Fitting a nanobody to a metal-sensitive transcriptional repressor

A surface that mixes nonpolar and charged side chains poses a double problem: a binder must cover the oily patches without stripping water from polar groups it cannot pair. The largely helical site on this metal-sensitive transcriptional repressor from Thermosporothrix presented such a mixture.

Target sequence: MKEQERYEYLRRQIRKECKRIRQLLRDGVTPEHARTIRRCNQRIAQCVLQLDQCIGRDRTDDILARIYIRLGLVNVNVRSLTPSVIAEIHE

Starting nanobody: QVQLVESGGGLVQSGDSLRLSCTASGRISFGYKMGWYRQAPGKRRELVADIVPGGNINYADSVKGRFTISRDNTKDTVYLQMNSLKPEDTAVYYCNALHILTGENYWGKGTQVTVSS

The predicted pose of the binder on its target:
Amino acid sequence: MKEQERYEYLRRQIRKECKRIRQLLRDGVTPEHARTIRRCNQRIAQCVLQLDQCIGRDRTDDILARIYIRLGLVNVNVRSLTPSVIAEIHE
Amino acid sequence: QVQLVESGGGLVQSGDSLRLSCTASGRISFGYKMGWYRQAPGKRRELVADIVPGGNINYADSVKGRFTISRDNTKDTVYLQMNSLKPEDTAVYYCNALHILTGENYWGKGTQVTVSS
């Protein structure tokens, strides 16, 4: 079905972008890597909105959570990405 | 960008309950760890509770069993149910959204909770 092909395409694109983000995090965060991570995340967001139209928010949320869990992204330590969080806490 | 608005704070007596709400201007199910922090005057901001996109929850030891965090992704809202309140729970409570992939971090302006004896 055309809808099933679109679903599979969108899910594949989300996983691809998540894998790219995971590799960038493993390589160490530079300003260039941070910009690339944000662009990858924007592409994921676009796919998520389209997936909502195919299967609804609830099923989309489940798929996204499963991708994050399988790739080990759910409990990512963001200390290397968010020095501003540490700075704000020092108050 | 995500804007966060807290509500539900107030003045209550020891033993009372309050429910805080935090509504986000964006989809919080999309990669955000949502959390509640609190800060009493002259003290550091401390974690109260957080909830990750996959649903795992963490609580500070001082609130376990009394406070419950939950989220409603259809309303882009996170809640903090606070039961058995004590004077030491008095603080400004802040909602926090941290994107687990990008590290983007957003804070609300806070809501005051005051618990009298």

All structures were predicted, and effects on binding were computed from them rather than measured. Residues were numbered sequentially along each chain, not by an antibody scheme. Every substitution was made in the best nanobody so far, called the baseline.

1. The substitution p.Leu101Phe replaced a CDR3 leucine lying against target Ile21, Tyr68 and Leu73. Judged against the baseline, it conferred greatly improved predicted binding. The ring kept the same partners, while binder Thr102 reached target Arg38 and binder Ile100 left target Tyr68. Phenylalanine may have seated the loop better in this background. The variant became the baseline.

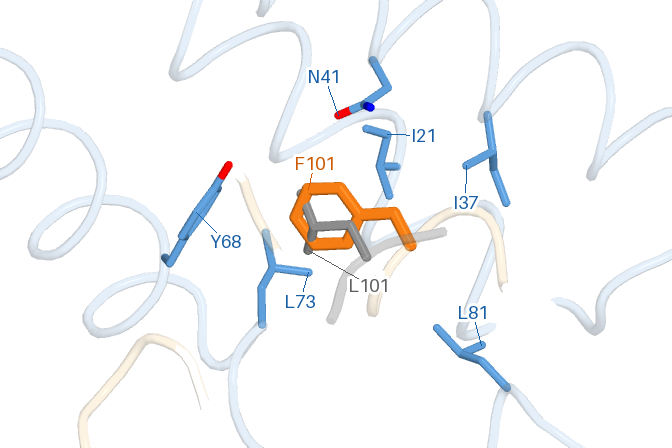
The p.Leu101Phe site, with the old side chain gray, the new one orange, and target residues including Ile21, Tyr68 and Leu73 blue. Each close-up shows one of several predicted models, with close polar atoms joined by dashes; the discussion ignores those that don't recur across predictions.

2. In CDR1, p.Ser29Tyr+p.Phe30Tyr replaced a serine hydrogen-bonded to target Asp61 and a phenylalanine resting on target Asn41, Ile44, Ala45 and Val48. This binder was predicted to underperform the baseline severely. It shifted, with Tyr29 hydrogen-bonding to target Asn41 and Tyr30 meeting target Leu64, Ala65 and Tyr68. The original arrangement probably could not house both tyrosines.

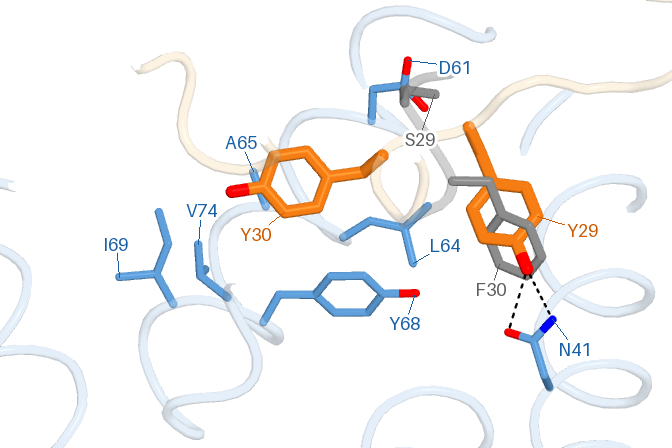
The p.Ser29Tyr+p.Phe30Tyr sites with target Asn41, Asp61, Leu64 and Tyr68.

3. Alone, p.Ser29Tyr exchanged the serine paired with target Asp61. The modelled hold loosened. Tyr29 turned to target Asn41 and Leu64, and binder Phe30 moved from target Asn41, Ile44 and Ala45 to Ala65 and Tyr68. The bulky ring apparently cost a polar anchor and displaced its neighbour.

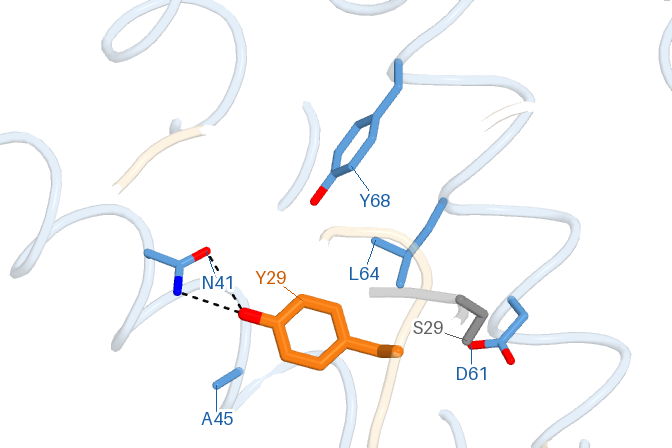
The p.Ser29Tyr site with target Asn41, Asp61 and Leu64.

4. The substitution p.Phe30Tyr added a hydroxyl to the ring touching target Asn41, Ile44, Ala45 and Val48. It conferred diminished predicted binding. Of those contacts, only Ala45 and Val48 remained, suggesting that this mostly nonpolar patch disfavored the extra length or polarity.

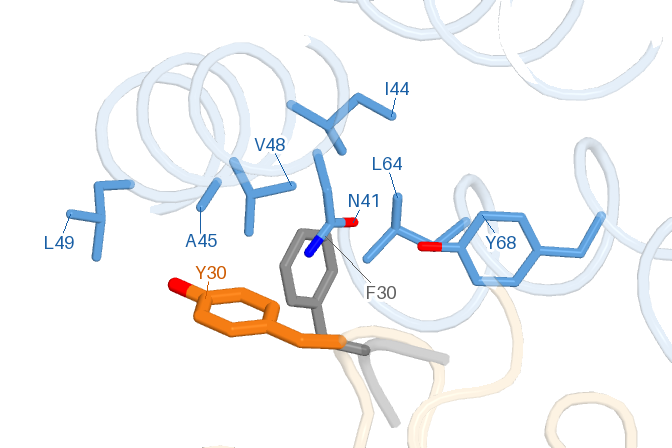
The p.Phe30Tyr site with target Ile44, Ala45 and Val48.

5. In CDR3, p.Leu98Tyr+p.Ile100Gln changed a leucine without a stable partner and an isoleucine grazing target Leu73, Val74 and Val76. The variant was computed to fall far short of the baseline. No reliable binding arrangement emerged, so contacts could not explain the loss.

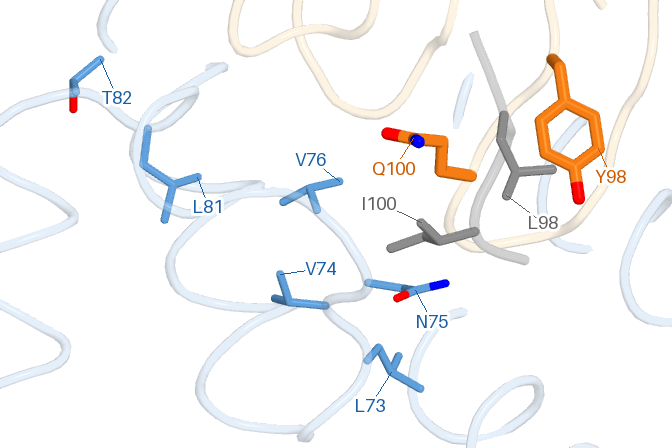
The p.Leu98Tyr+p.Ile100Gln sites with target Leu73, Val74 and Val76.

6. The pair p.Ser29Tyr+p.Ile100Gln altered the partner of target Asp61 and the isoleucine beside target Leu73, Val74 and Val76. The predicted hold loosened greatly. Tyr29 settled on target Ala45, Val48 and Leu64, binder Phe30 was again displaced, and Gln100 found no lasting contact. Glutamine may have compounded the cost of the tyrosine.

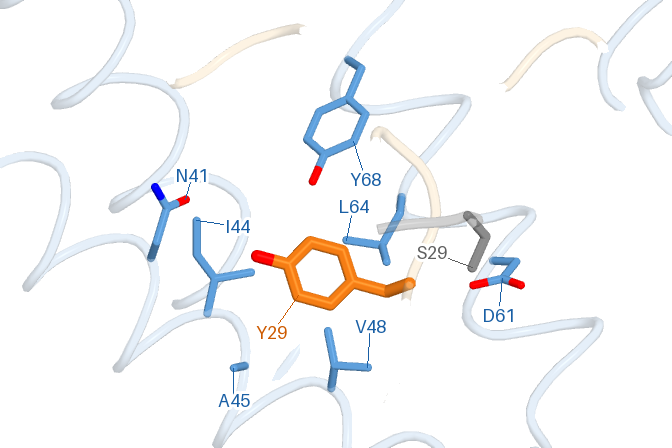
The p.Ser29Tyr site with target Ala45, Val48 and Leu64.

7. Alone, p.Leu98Tyr replaced the leucine that lacked a consistent target contact. It conferred essentially no change in predicted binding. The binder shifted and its Thr102 left target Arg38, but Tyr98 remained unengaged, which probably explained the tolerance. The baseline was retained.

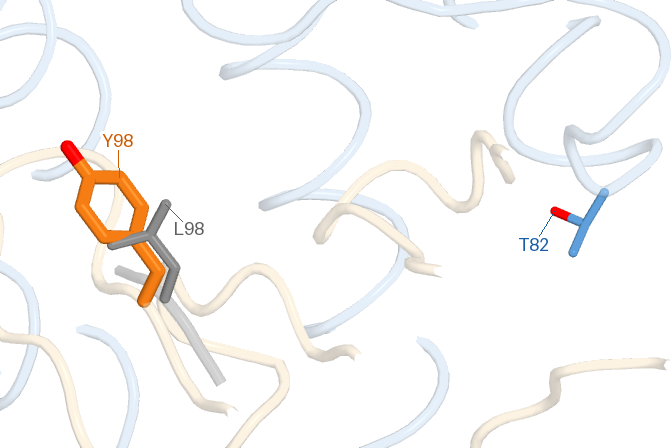
The p.Leu98Tyr site with target Thr82.

8. The pair p.Pro53Ser+p.Ile100Gln replaced a CDR2 proline lying on target Tyr68 and the isoleucine skimming the target's Leu73 loop. This binder underperformed the baseline by a wide computed margin. In a shifted position, Ser53 only brushed Tyr68 and Gln100 only brushed the loop. Polar side chains may have suited these nonpolar surfaces poorly, although neither substitution was tested alone.

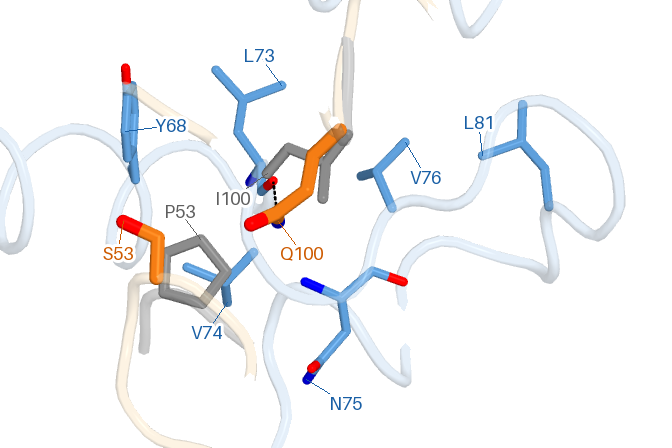
The p.Pro53Ser+p.Ile100Gln sites with target Tyr68, Leu73 and Val74.

9. With p.Ser29Tyr+p.Pro53Met, the residues contacting target Asp61 and Tyr68 changed together. The modelled hold became much looser. Tyr29 lay on target Ala45, Val48 and Leu64, Met53 scarcely reached target Asp61, and binder Phe30 moved again. The recurring CDR1 displacement probably contributed.

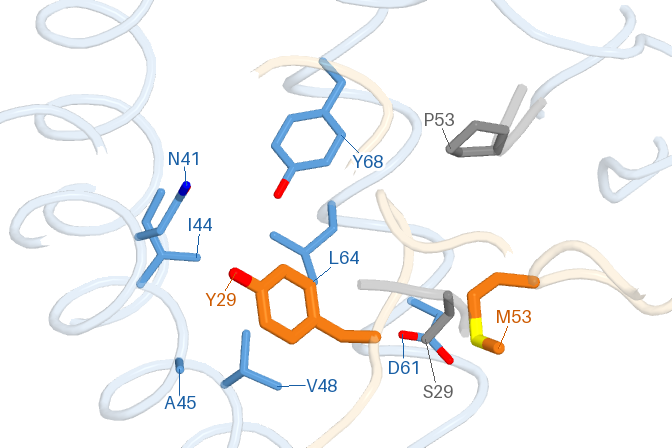
The p.Ser29Tyr+p.Pro53Met sites with target Val48, Asp61 and Tyr68.

10. The substitution p.Thr102Arg replaced a threonine touching target Arg38 and Asn41. It conferred sharply diminished predicted binding. The nanobody docked differently, with Arg102 forming salt bridges to target Asp52 and Asp61 close to the like-charged Arg57. A long cation was plausibly unwelcome beside target Arg38, and ion pairs elsewhere did not compensate.

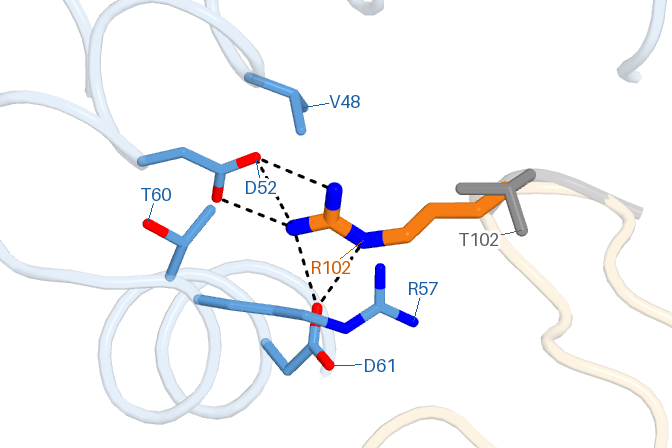
The p.Thr102Arg site, with the old binder superposed, beside target Asp52, Arg57 and Asp61.

11. The pair p.Ser29Asn+p.Phe30Asn put amides in place of the serine at target Asp61 and the ring at target Ala45 and Val48. The variant was predicted to trail far behind the baseline. It could not be placed with confidence; loss of nonpolar packing was one possible cause.

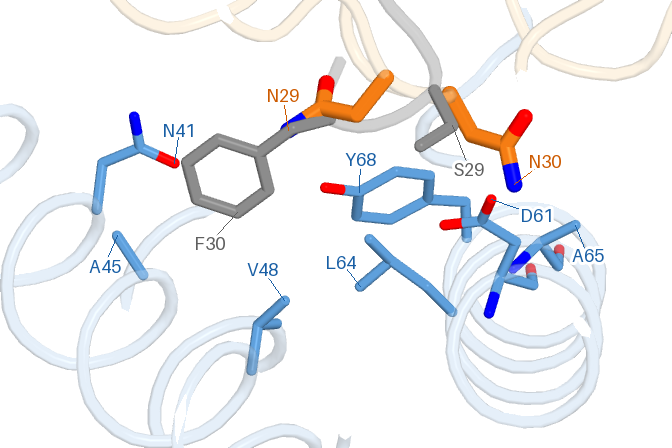
The p.Ser29Asn+p.Phe30Asn variant overlaid on the baseline pose, with target Ala45, Val48 and Asp61.

12. The pair p.Pro53Glu+p.Thr102Asn changed the proline against target Tyr68 and the threonine against target Arg38 and Asn41. The computed hold weakened greatly. Without a dependable model of the complex, neither substitution could be singled out.

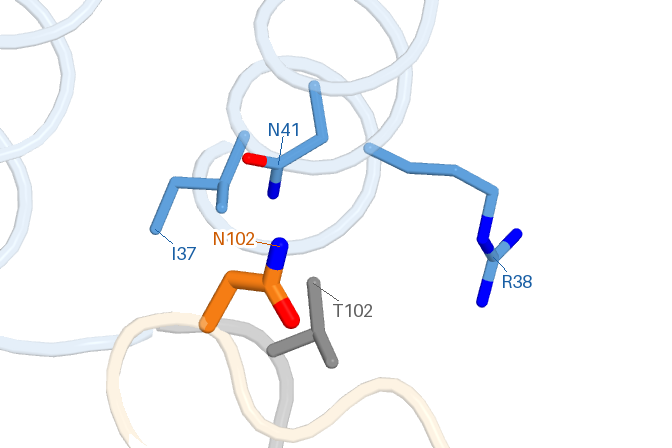
The p.Thr102Asn site with target Ile37, Arg38 and Asn41.

13. The substitution p.Ile100Tyr enlarged the residue lightly touching target Leu73, Val74 and Val76. It conferred much poorer predicted binding. No trustworthy complex was available to show why, but light contact evidently did not guarantee freedom to substitute.

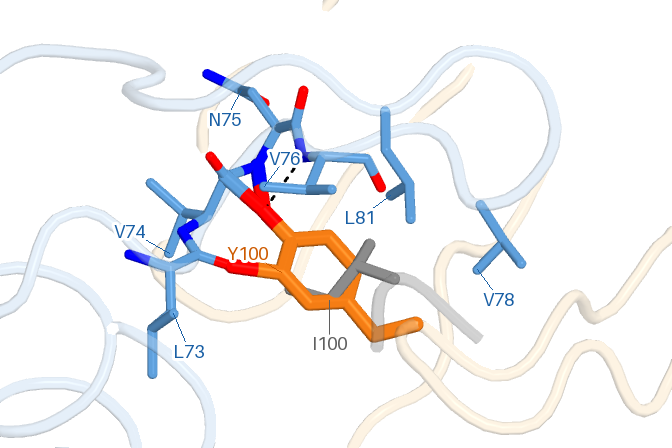
The p.Ile100Tyr site with target Leu73, Val74 and Val76.

14. The substitution p.Phe30Leu exchanged the ring on target Asn41, Ile44, Ala45 and Val48 for a smaller aliphatic group. This binder was predicted to outbind the baseline. Leu30 kept target Ala45 and Val48 and added Leu64, although it lost Asn41 and Ile44, and binder Thr102 also left Asn41. A compact hydrophobe probably fitted this patch better than either aromatic ring. The variant became the baseline.

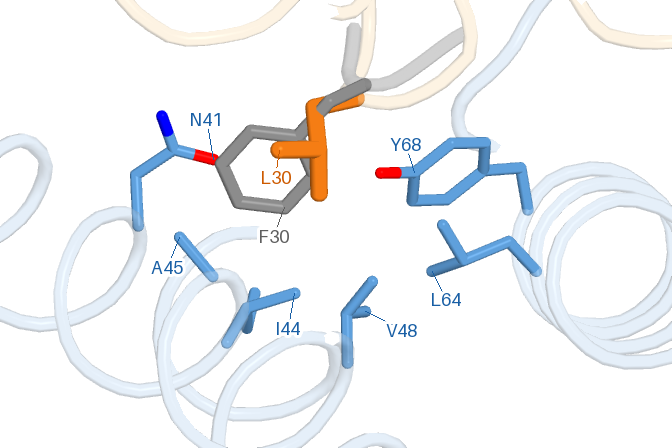
The p.Phe30Leu site with target Ala45, Val48 and Leu64.

15. The pair p.Leu98Tyr+p.Glu104Asp changed a leucine that now touched target Val78 and a glutamate without a stable partner. The predicted hold tightened. Tyr98 made no lasting contact, whereas Asp104 formed a salt bridge with target Arg38. Because p.Leu98Tyr had been neutral earlier, the shorter acid was the likelier contributor, though it was never tested alone. Both substitutions were carried forward.

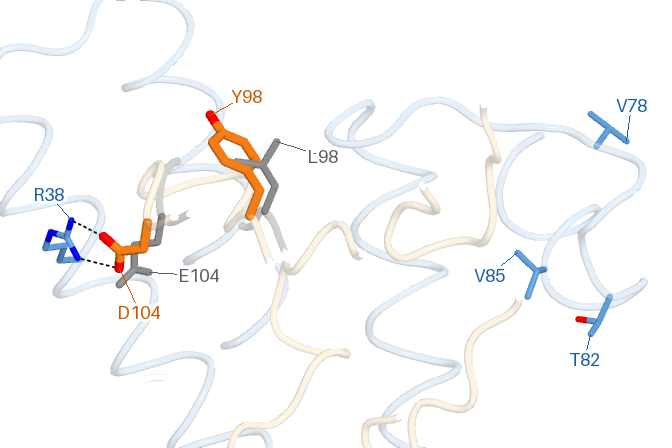
The p.Leu98Tyr+p.Glu104Asp sites with target Arg38 and Val78.

16. The substitution p.Phe101Ser removed the ring contacting target Ile21, Tyr68 and Leu73. Judged against the baseline, it conferred no appreciable change in predicted binding. Ser101 replaced binder His99 as the hydrogen-bond partner of target Asn41, while binder Ile100 settled against target Tyr68 and Leu73. This rearrangement may have offset the missing ring. The baseline kept Phe101.

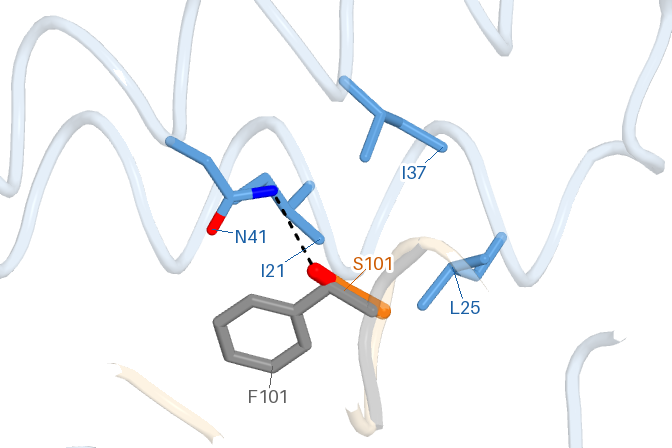
The p.Phe101Ser site, with the old binder superposed, beside target Ile21, Ile37 and Asn41.

17. The pair p.Gly31Arg+p.Thr102Ile replaced a glycine with a backbone hydrogen bond to target Tyr68 and the threonine against target Arg38. This binder was predicted to underperform the baseline greatly. No convincing placement was found. Arginine may have crowded the space around the glycine, but the two effects could not be separated.

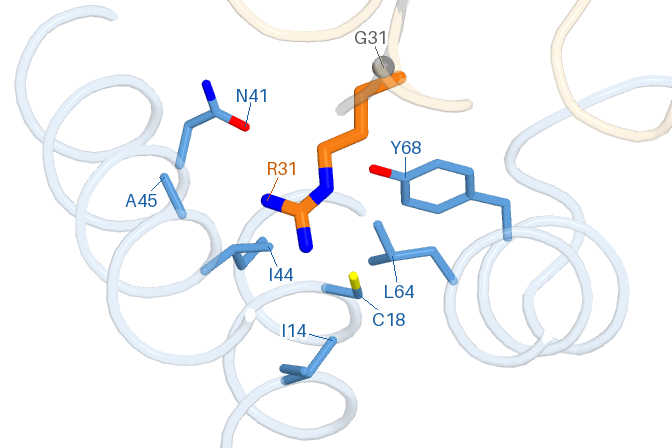
The p.Gly31Arg site overlaid on the baseline pose, with target Ile44, Leu64 and Tyr68.

The best design was variant 15, carrying p.Phe30Leu+p.Leu98Tyr+p.Leu101Phe+p.Glu104Asp. Its interface was modelled confidently, and its predicted binding far exceeded that of the starting nanobody.

Final sequence: QVQLVESGGGLVQSGDSLRLSCTASGRISLGYKMGWYRQAPGKRRELVADIVPGGNINYADSVKGRFTISRDNTKDTVYLQMNSLKPEDTAVYYCNAYHIFTGDNYWGKGTQVTVSS

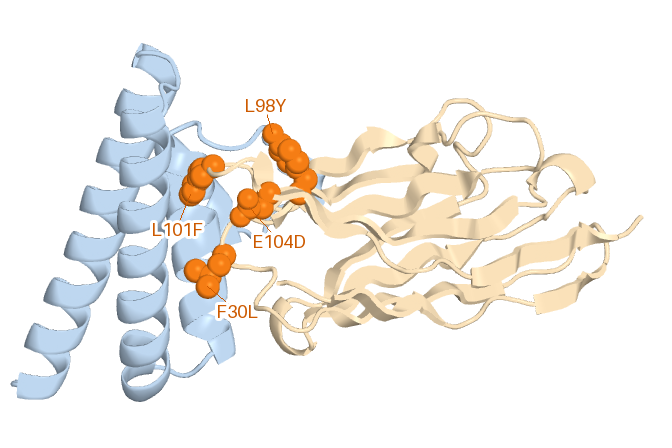
The final complex, with the target pale blue, the binder pale orange, and side chains differing from the start as orange spheres.

In CDR1, the predictions favored a small hydrogen-bonding serine at position 29 for target Asp61 and a compact hydrophobe at 30 for target Ala45, Val48 and Leu64. Binder Gly31 and Pro53 met target Tyr68, although neither was varied alone. Salt bridges from binder Arg27 to target Asp52 and Asp61, and from binder Asp76 to target Arg57, were present but untested.

In CDR3, they favored isoleucine at 100, with threonine at 102 and probably a short acid at 104 facing target Arg38. Phenylalanine at 101 surpassed leucine against target Ile21, Tyr68 and Leu73, yet serine later served about as well through different contacts. Position 98 accepted leucine or tyrosine. The predictions argued against tyrosine at 29, 30 or 100, arginine at 102, and the tested pairs that put polar residues at 30, 53 or 100. New contacts were no advantage when they came with CDR1 displaced from its anchors.